A helical minibinder against ribosomal protein bL9

The starting design is a 69-residue minibinder with two helices, lying against a largely helical surface of the large ribosomal subunit protein bL9 from Peptostreptococcaceae. All structures and binding outcomes here are computed, and none has been tested by experiment.

Target sequence: MKVILLKDIKGTGKKGDIKEVSDGYARNFMFPKGLAQEATAQNMNLLNQQNSSKQHKLDVEKQEALKIKEILEKEKLVIKAKAGEGQKLFGSITSKDLEEELKKQKNVVVDKKKIEMKEPIKMIGNFTIKLKLFTGVACDLSVEVQELK

Starting binder sequence: SERERLLRIIFRLEEMNVEARIIIIILRVRFRKTGASREERRILEMMERMHRIGREVLERLRREFESSQ

A model of the two together, with the target as the first chain:
């Protein structure tokens, strides 16, 4: 009988694959252990709906990232911080600080792990920071650090 | 089927939530540059609340979709 794999099975196939197996192997081993289900028309339709749902979510996330990229690349992120002599900040601006300011100022959520910084910002000035918004979608964010008076 | 109908609703809501979030981002950027009137701030706050509610509804519908067989 044809079955839909419910888990990755080495030597047989990956989750979601359709394989021909013996009826006994399916009924007495795979089905009871949750390793596969029968590839009926109904089960095939449910699998297709699940795959379509996953793909649509990815498509929507990518389109969102592309639109966010267009907006962010046209506007700089302004951060005010206390500085001392030589325009050196008393502290530093980290990827976590950028994450917080993007959410606060622009309602843009970017995990700090996706904010590429070689080192924290320690000076007043203008900086370009790369954001990984989605697989294959990267944004060059202009950050202006101004002295808080 | 009820499952197909639920899926179409989920797809439409996902698209609408993205559009709403993009509008909110655009307004945040504009209002920071120009300043926002009291009424503009109120409208933006309402849109942000509606977006959060929409995400909660979508999450609930996805759970219903996953539980249907």

The binder's first helix supplies most of the interface. Its Arg3, Leu7 and Phe11 follow the target from Leu46 to His56, Val18 covers target Val60, and Ile25 and Ile26 meet target Ile71. From the second helix, Arg62 lies against target Lys57, and Phe65 against target Gln49 and Gln50. Every swap is in the binder, and each mutant is built on and compared with the baseline, the best design so far.

1. Let's talk about glutamate 4 to glutamine, isoleucine 22 to serine, phenylalanine 65 to histidine and glutamine 69 to methionine. Together they badly hurt predicted binding, and no reliable pose emerges. Binder Ile22 rests against target Lys67, whose long hydrocarbon stem suits a nonpolar neighbor. Serine offers little such surface, and histidine is smaller and more polar than Phe65. These are likelier causes than positions 4 and 69, which have little or no target contact.

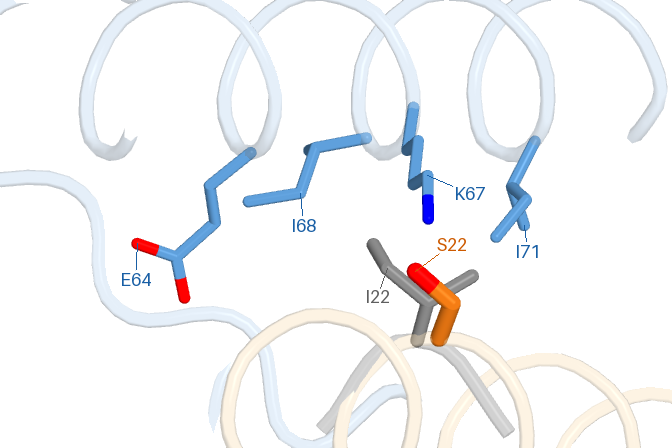
Isoleucine 22 to serine near target Glu64, Lys67, Ile68 and Ile71, with the old side chain gray, the new one orange and target residues blue. Only one of the repeated predictions is pictured each time, with dashes for its possible hydrogen bonds; the text follows the consensus of the predictions, so the two can differ.

2. When arginine 21 to lysine, lysine 33 to leucine, arginine 62 to phenylalanine and phenylalanine 65 to leucine are introduced, the predicted complex is far weaker, with no dependable placement. In the baseline, binder Arg21 and Lys33 form salt bridges with target Glu64 and Glu75, respectively. Lysine keeps the first charge with shorter reach, while leucine cannot form the second bridge. Both contacts from the second helix are altered too, so the blame cannot be assigned.

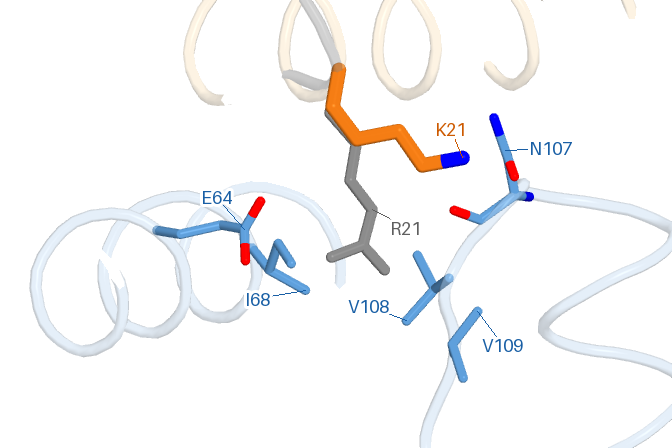
Arginine 21 to lysine, overlaid on the baseline pose, with target Glu64, Ile68 and Asn107.

3. Consider leucine 7 to phenylalanine with isoleucine 25 to leucine, which sharply worsens predicted binding and leaves the pose uncertain. Binder Leu7 fits against target Gln49 and Ser53, and Ile25 nestles among target Ile68, Ile71, Asn107 and Val108. Both swaps stay hydrophobic, which suggests that shape matters at one site or both.

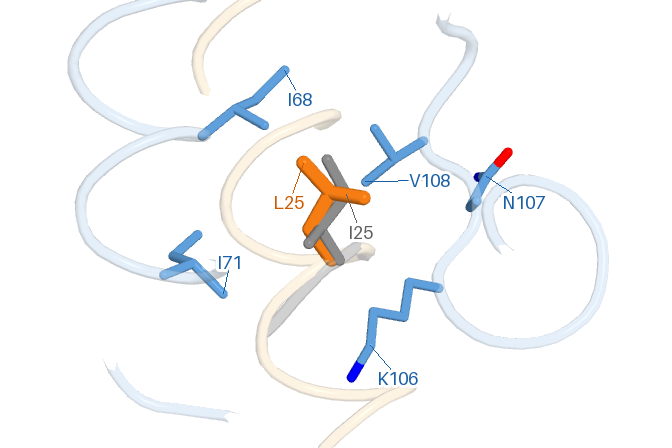
Isoleucine 25 to leucine, overlaid on the baseline pose, with target Ile68, Ile71, Asn107 and Val108.

4. Let's talk about isoleucine 9 to alanine and arginine 62 to glutamine. Predicted binding suffers greatly, and the binder finds no convincing position. Removing the positive charge beside target Lys57 might seem helpful, but Arg62 also lies against that residue, and this packing may matter. Ile9 makes no lasting target contact, though it could support the binder's fold. The contacts do not settle it.

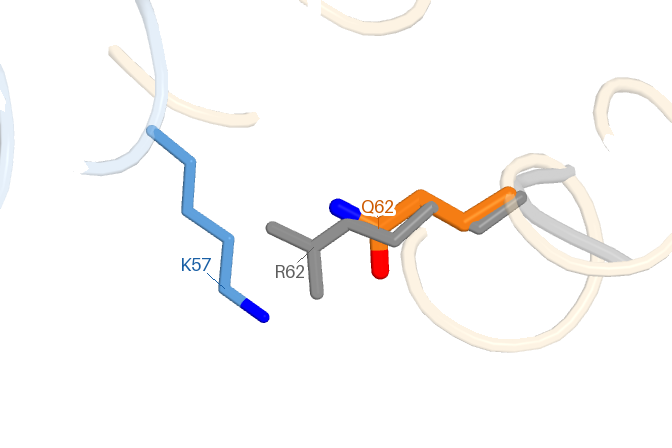
Arginine 62 to glutamine, overlaid on the baseline pose, with target Lys57.

5. When glutamate 4 to arginine, leucine 7 to valine, glutamate 15 to phenylalanine and isoleucine 26 to valine are introduced, the modelled complex is much weaker and its arrangement unresolved. Phenylalanine cannot reproduce the hydrogen bond from binder Glu15 to target His56. The valines also shorten side chains that reach target Gln49, Ser53 and Ile71, so several losses may add up.

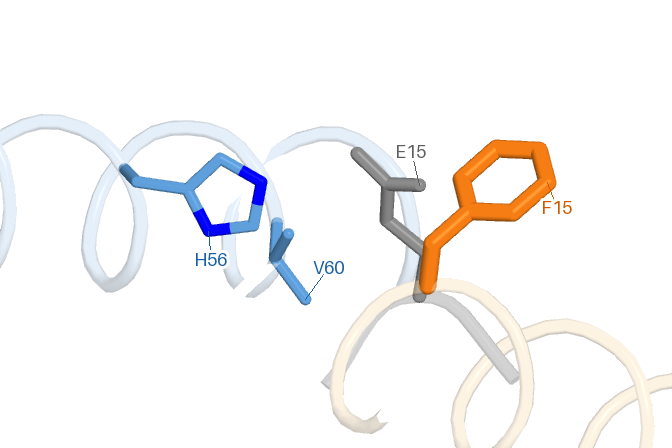
Glutamate 15 to phenylalanine, overlaid on the baseline pose, with target His56 and Val60.

6. Consider arginine 3 to isoleucine with lysine 33 to arginine, which makes predicted binding much worse. Binder Arg33 preserves the salt bridge to target Glu75. Ile3 still touches target Leu46 but loses the hydrogen bond to target Gln49, and binder Leu7 slips off target Ser53. That points toward position 3, where arginine supplies both a nonpolar stem and a polar tip.

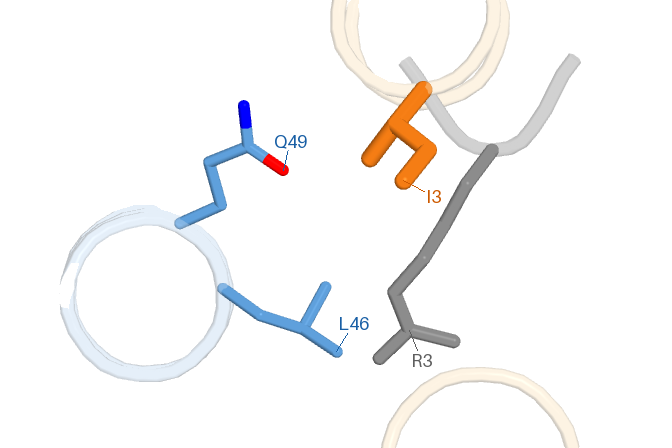
Arginine 3 to isoleucine, with target Leu46 and Gln49.

7. Let's talk about isoleucine 22 to proline and arginine 28 to lysine. They do heavy damage to predicted binding, and no trustworthy pose remains. Proline in mid-helix removes a backbone hydrogen bond and could bend the main binding helix. Binder Arg28 donates a hydrogen bond to the backbone of target Lys104 and leans on target Lys106, a geometry that lysine may not match.

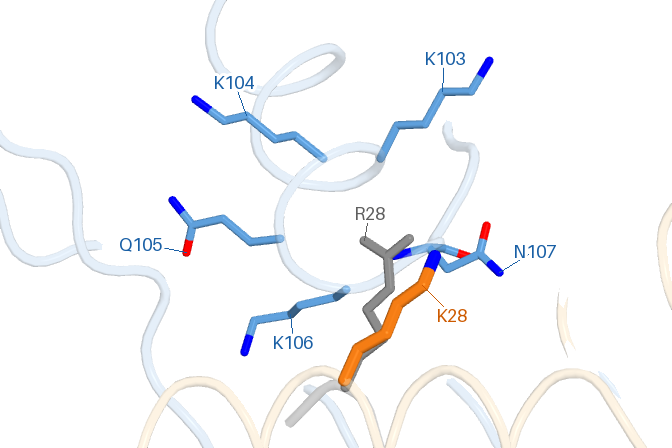
Arginine 28 to lysine, overlaid on the baseline pose, with target Lys104, Gln105 and Lys106.

8. When glutamate 4 to lysine, phenylalanine 11 to isoleucine, glutamate 14 to lysine and phenylalanine 65 to tyrosine are introduced, the predicted complex is far weaker and cannot be placed with confidence. Binder Phe11 spreads over target Ser52, Ser53 and His56, while Glu14 hydrogen bonds to that histidine. Losing the flat ring and reversing the neighboring charge could both unsettle this patch.

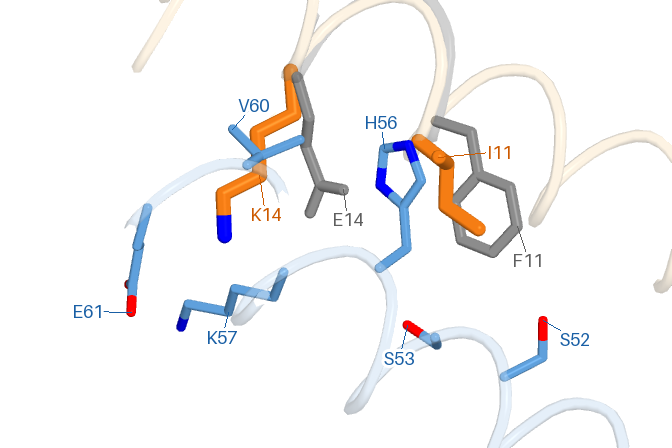
Glutamate 14 to lysine and phenylalanine 11 to isoleucine, overlaid on the baseline pose, with target Ser52, Ser53, His56 and Lys57.

9. Consider valine 29 to isoleucine, methionine 46 to glutamate, glutamate 59 to aspartate and serine 67 to asparagine, which together improve predicted binding. Of these, only position 29 steadily touches the target, resting on Glu75 and Lys106 before and after. Its extra carbon may fill that space better. Binder Phe65 also gains contact with target Ser53, so the three swaps in the second helix could contribute indirectly. All four carry forward as the new baseline.

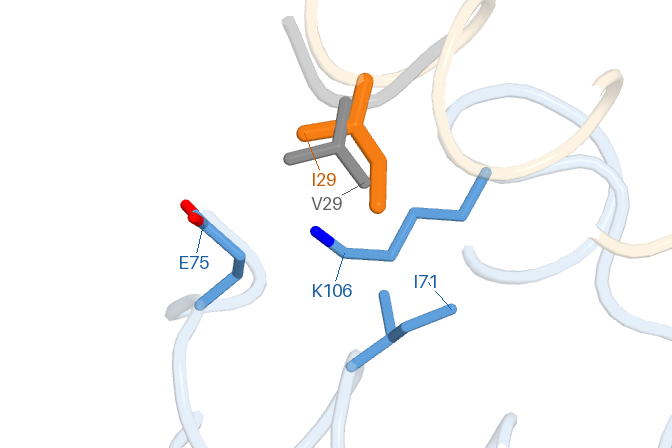
Valine 29 to isoleucine, with target Ile71, Glu75 and Lys106.

10. Let's talk about phenylalanine 11 to tyrosine and alanine 20 to leucine. They leave predicted binding about the same. Binder Tyr11 keeps a ring against target Ser53 and His56 and hydrogen bonds to the backbone of target Ser52. Position 20 stays off the interface, but binder Arg21 loses its packing and salt bridge with target Glu64. Gain and loss may cancel, or both may be minor. Neither swap is kept.

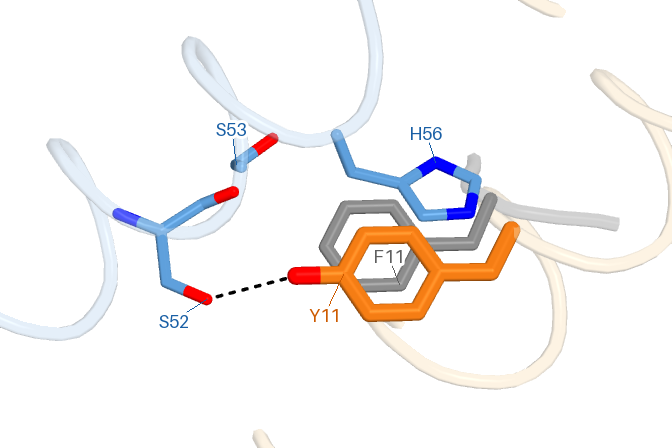
Phenylalanine 11 to tyrosine, with target Ser52, Ser53 and His56.

11. When arginine 3 to leucine and glutamate 15 to isoleucine are introduced, the computed complex is much weaker, with no settled pose. As in mutant 6, a nonpolar residue at position 3 cannot hydrogen bond to target Gln49. Binder Glu15 simply rests against target His56 in this baseline, and a branched, uncharged replacement may suit that polar ring less well.

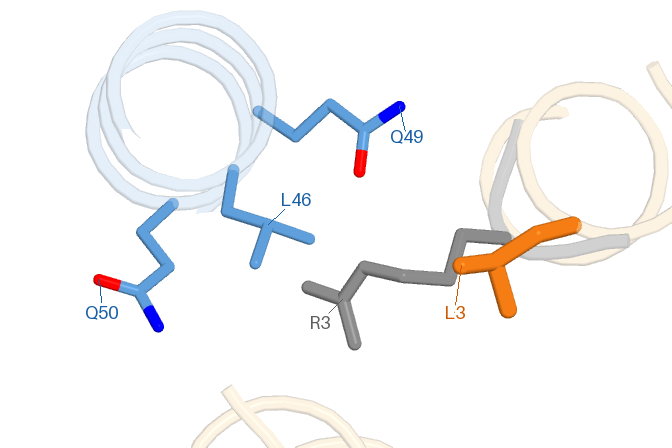
Arginine 3 to leucine, overlaid on the baseline pose, with target Leu46, Gln49 and Gln50.

12. Consider valine 18 to arginine with isoleucine 22 to valine, which greatly worsens predicted binding and yields no credible pose. Binder Val18 sits against target Val60 and Glu64. Arginine might pair with the glutamate in principle, but it is probably too bulky for this spot. Valine at 22 also offers target Lys67 less surface.

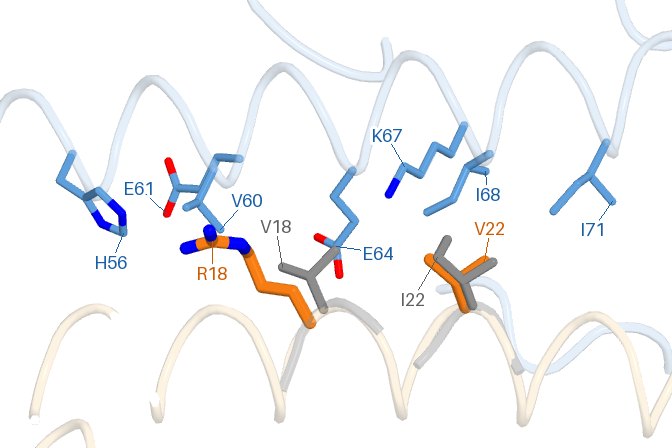
Valine 18 to arginine and isoleucine 22 to valine, overlaid on the baseline pose, with target Val60, Glu64 and Lys67.

13. Let's talk about glutamate 4 to proline, phenylalanine 11 to leucine, arginine 21 to isoleucine and isoleucine 26 to leucine. Predicted binding falls steeply, and the pose becomes unreliable. The mutant gives up the ring facing target His56 and the charge facing target Glu64, while proline may disturb the start of the helix. The milder swap beside target Ile71 cannot be judged in this company.

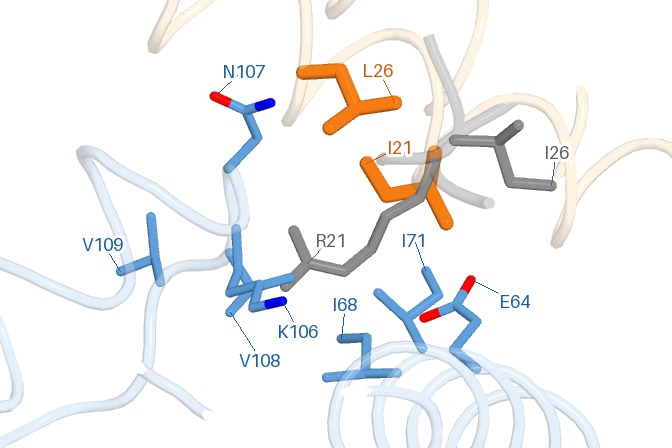
Arginine 21 to isoleucine and isoleucine 26 to leucine, with target Glu64, Ile68 and Ile71.

14. When phenylalanine 11 to histidine and phenylalanine 65 to asparagine are introduced, the predicted complex is far weaker. Binder His11 still meets target Ser53 and His56, and both it and Arg62 gain hydrogen bonds to that serine. However, Asn65 abandons target Gln49, Gln50 and Ser53, Leu7 leaves target Ser53, and Arg62 no longer rests on target Lys57. The new hydrogen bonds seem a poor exchange for the lost packing.

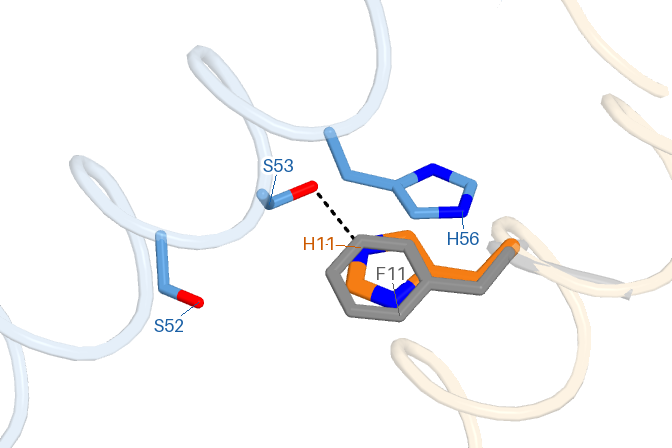
Phenylalanine 11 to histidine, with target Ser52, Ser53 and His56.

15. Consider leucine 7 to phenylalanine with glutamate 15 to proline, which severely worsens predicted binding. Binder Phe7 moves from target Gln49 toward Ser52 while keeping Ser53, and Phe11 loses both serines. Pro15 only grazes target His56, and binder Glu14 stops packing there. The larger ring may crowd out its neighbor, or proline may distort the helix.

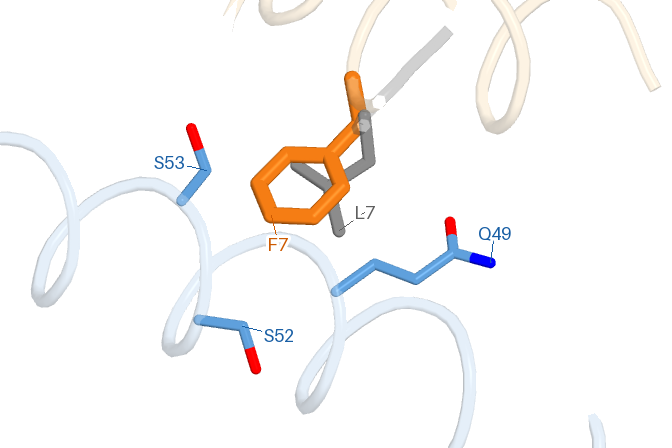
Leucine 7 to phenylalanine, with target Gln49, Ser52 and Ser53.

16. Let's talk about isoleucine 26 to leucine and glutamate 48 to lysine. They help predicted binding. Binder Leu26 lies against target Ile71 as isoleucine did, and position 48 only brushes target Asn107 either way, so the contacts do not explain the gain. Leucine's greater helix preference or the charge reversal could be responsible. Leu26 also appears in mutant 13, suggesting that the other swaps caused that decline. Both swaps are kept.

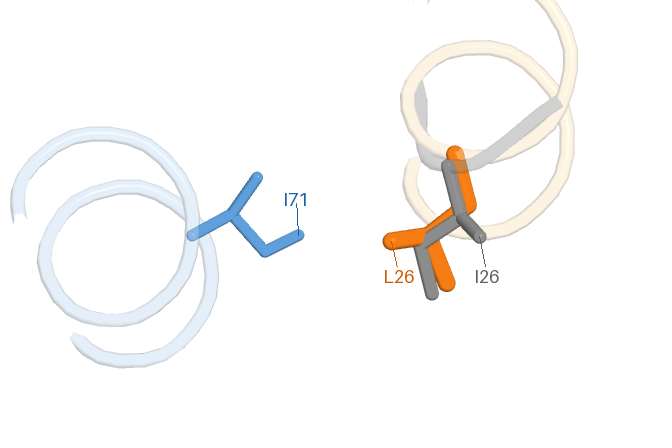
Isoleucine 26 to leucine, with target Ile71.

The best design overall is mutant 16, which carries Leu26 and Lys48 along with Ile29, Glu46, Asp59 and Asn67 from mutant 9. Its interface is modelled with confidence, and its predicted binding is far better than the start's.

Final binder sequence: SERERLLRIIFRLEEMNVEARIIIILLRIRFRKTGASREERRILEEMKRMHRIGREVLDRLRREFENSQ

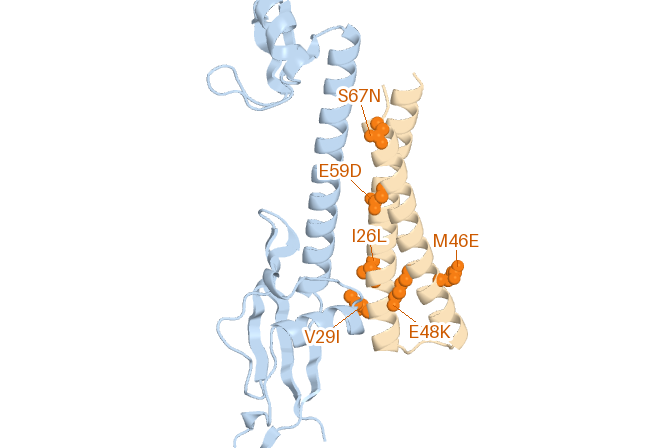
The whole final complex, with the target pale blue, the binder pale orange and side chains that differ from the start as orange spheres.

For this target, the predictions favor an unbroken helix with well-fitted nonpolar side chains, though swaps made in groups leave each preference an inference. On the binder, that means Leu7 and a phenylalanine or tyrosine at 11 against the target's Gln49 to His56 stretch, and compact Val18 against target Val60. Ile22, Ile25, Leu26 and Ile29 continue the stripe past target Lys67, Ile68, Ile71 and Lys106, while Phe65 adds a broad ring from the second helix.

Around these, the predictions favor binder Arg3 for target Gln49, glutamates at 14 and 15 for target His56, Arg28 for the backbone of target Lys104, and a positive residue at 33 for target Glu75. The final model also pairs binder Glu19 with target Lys67, while Arg21's bridge to target Glu64 appears dispensable. They argue against prolines in the binding helix, nonpolar residues at 3 or 15, extra bulk at 7 or 18, smaller side chains at 22, and trading aromatic packing for small polar groups.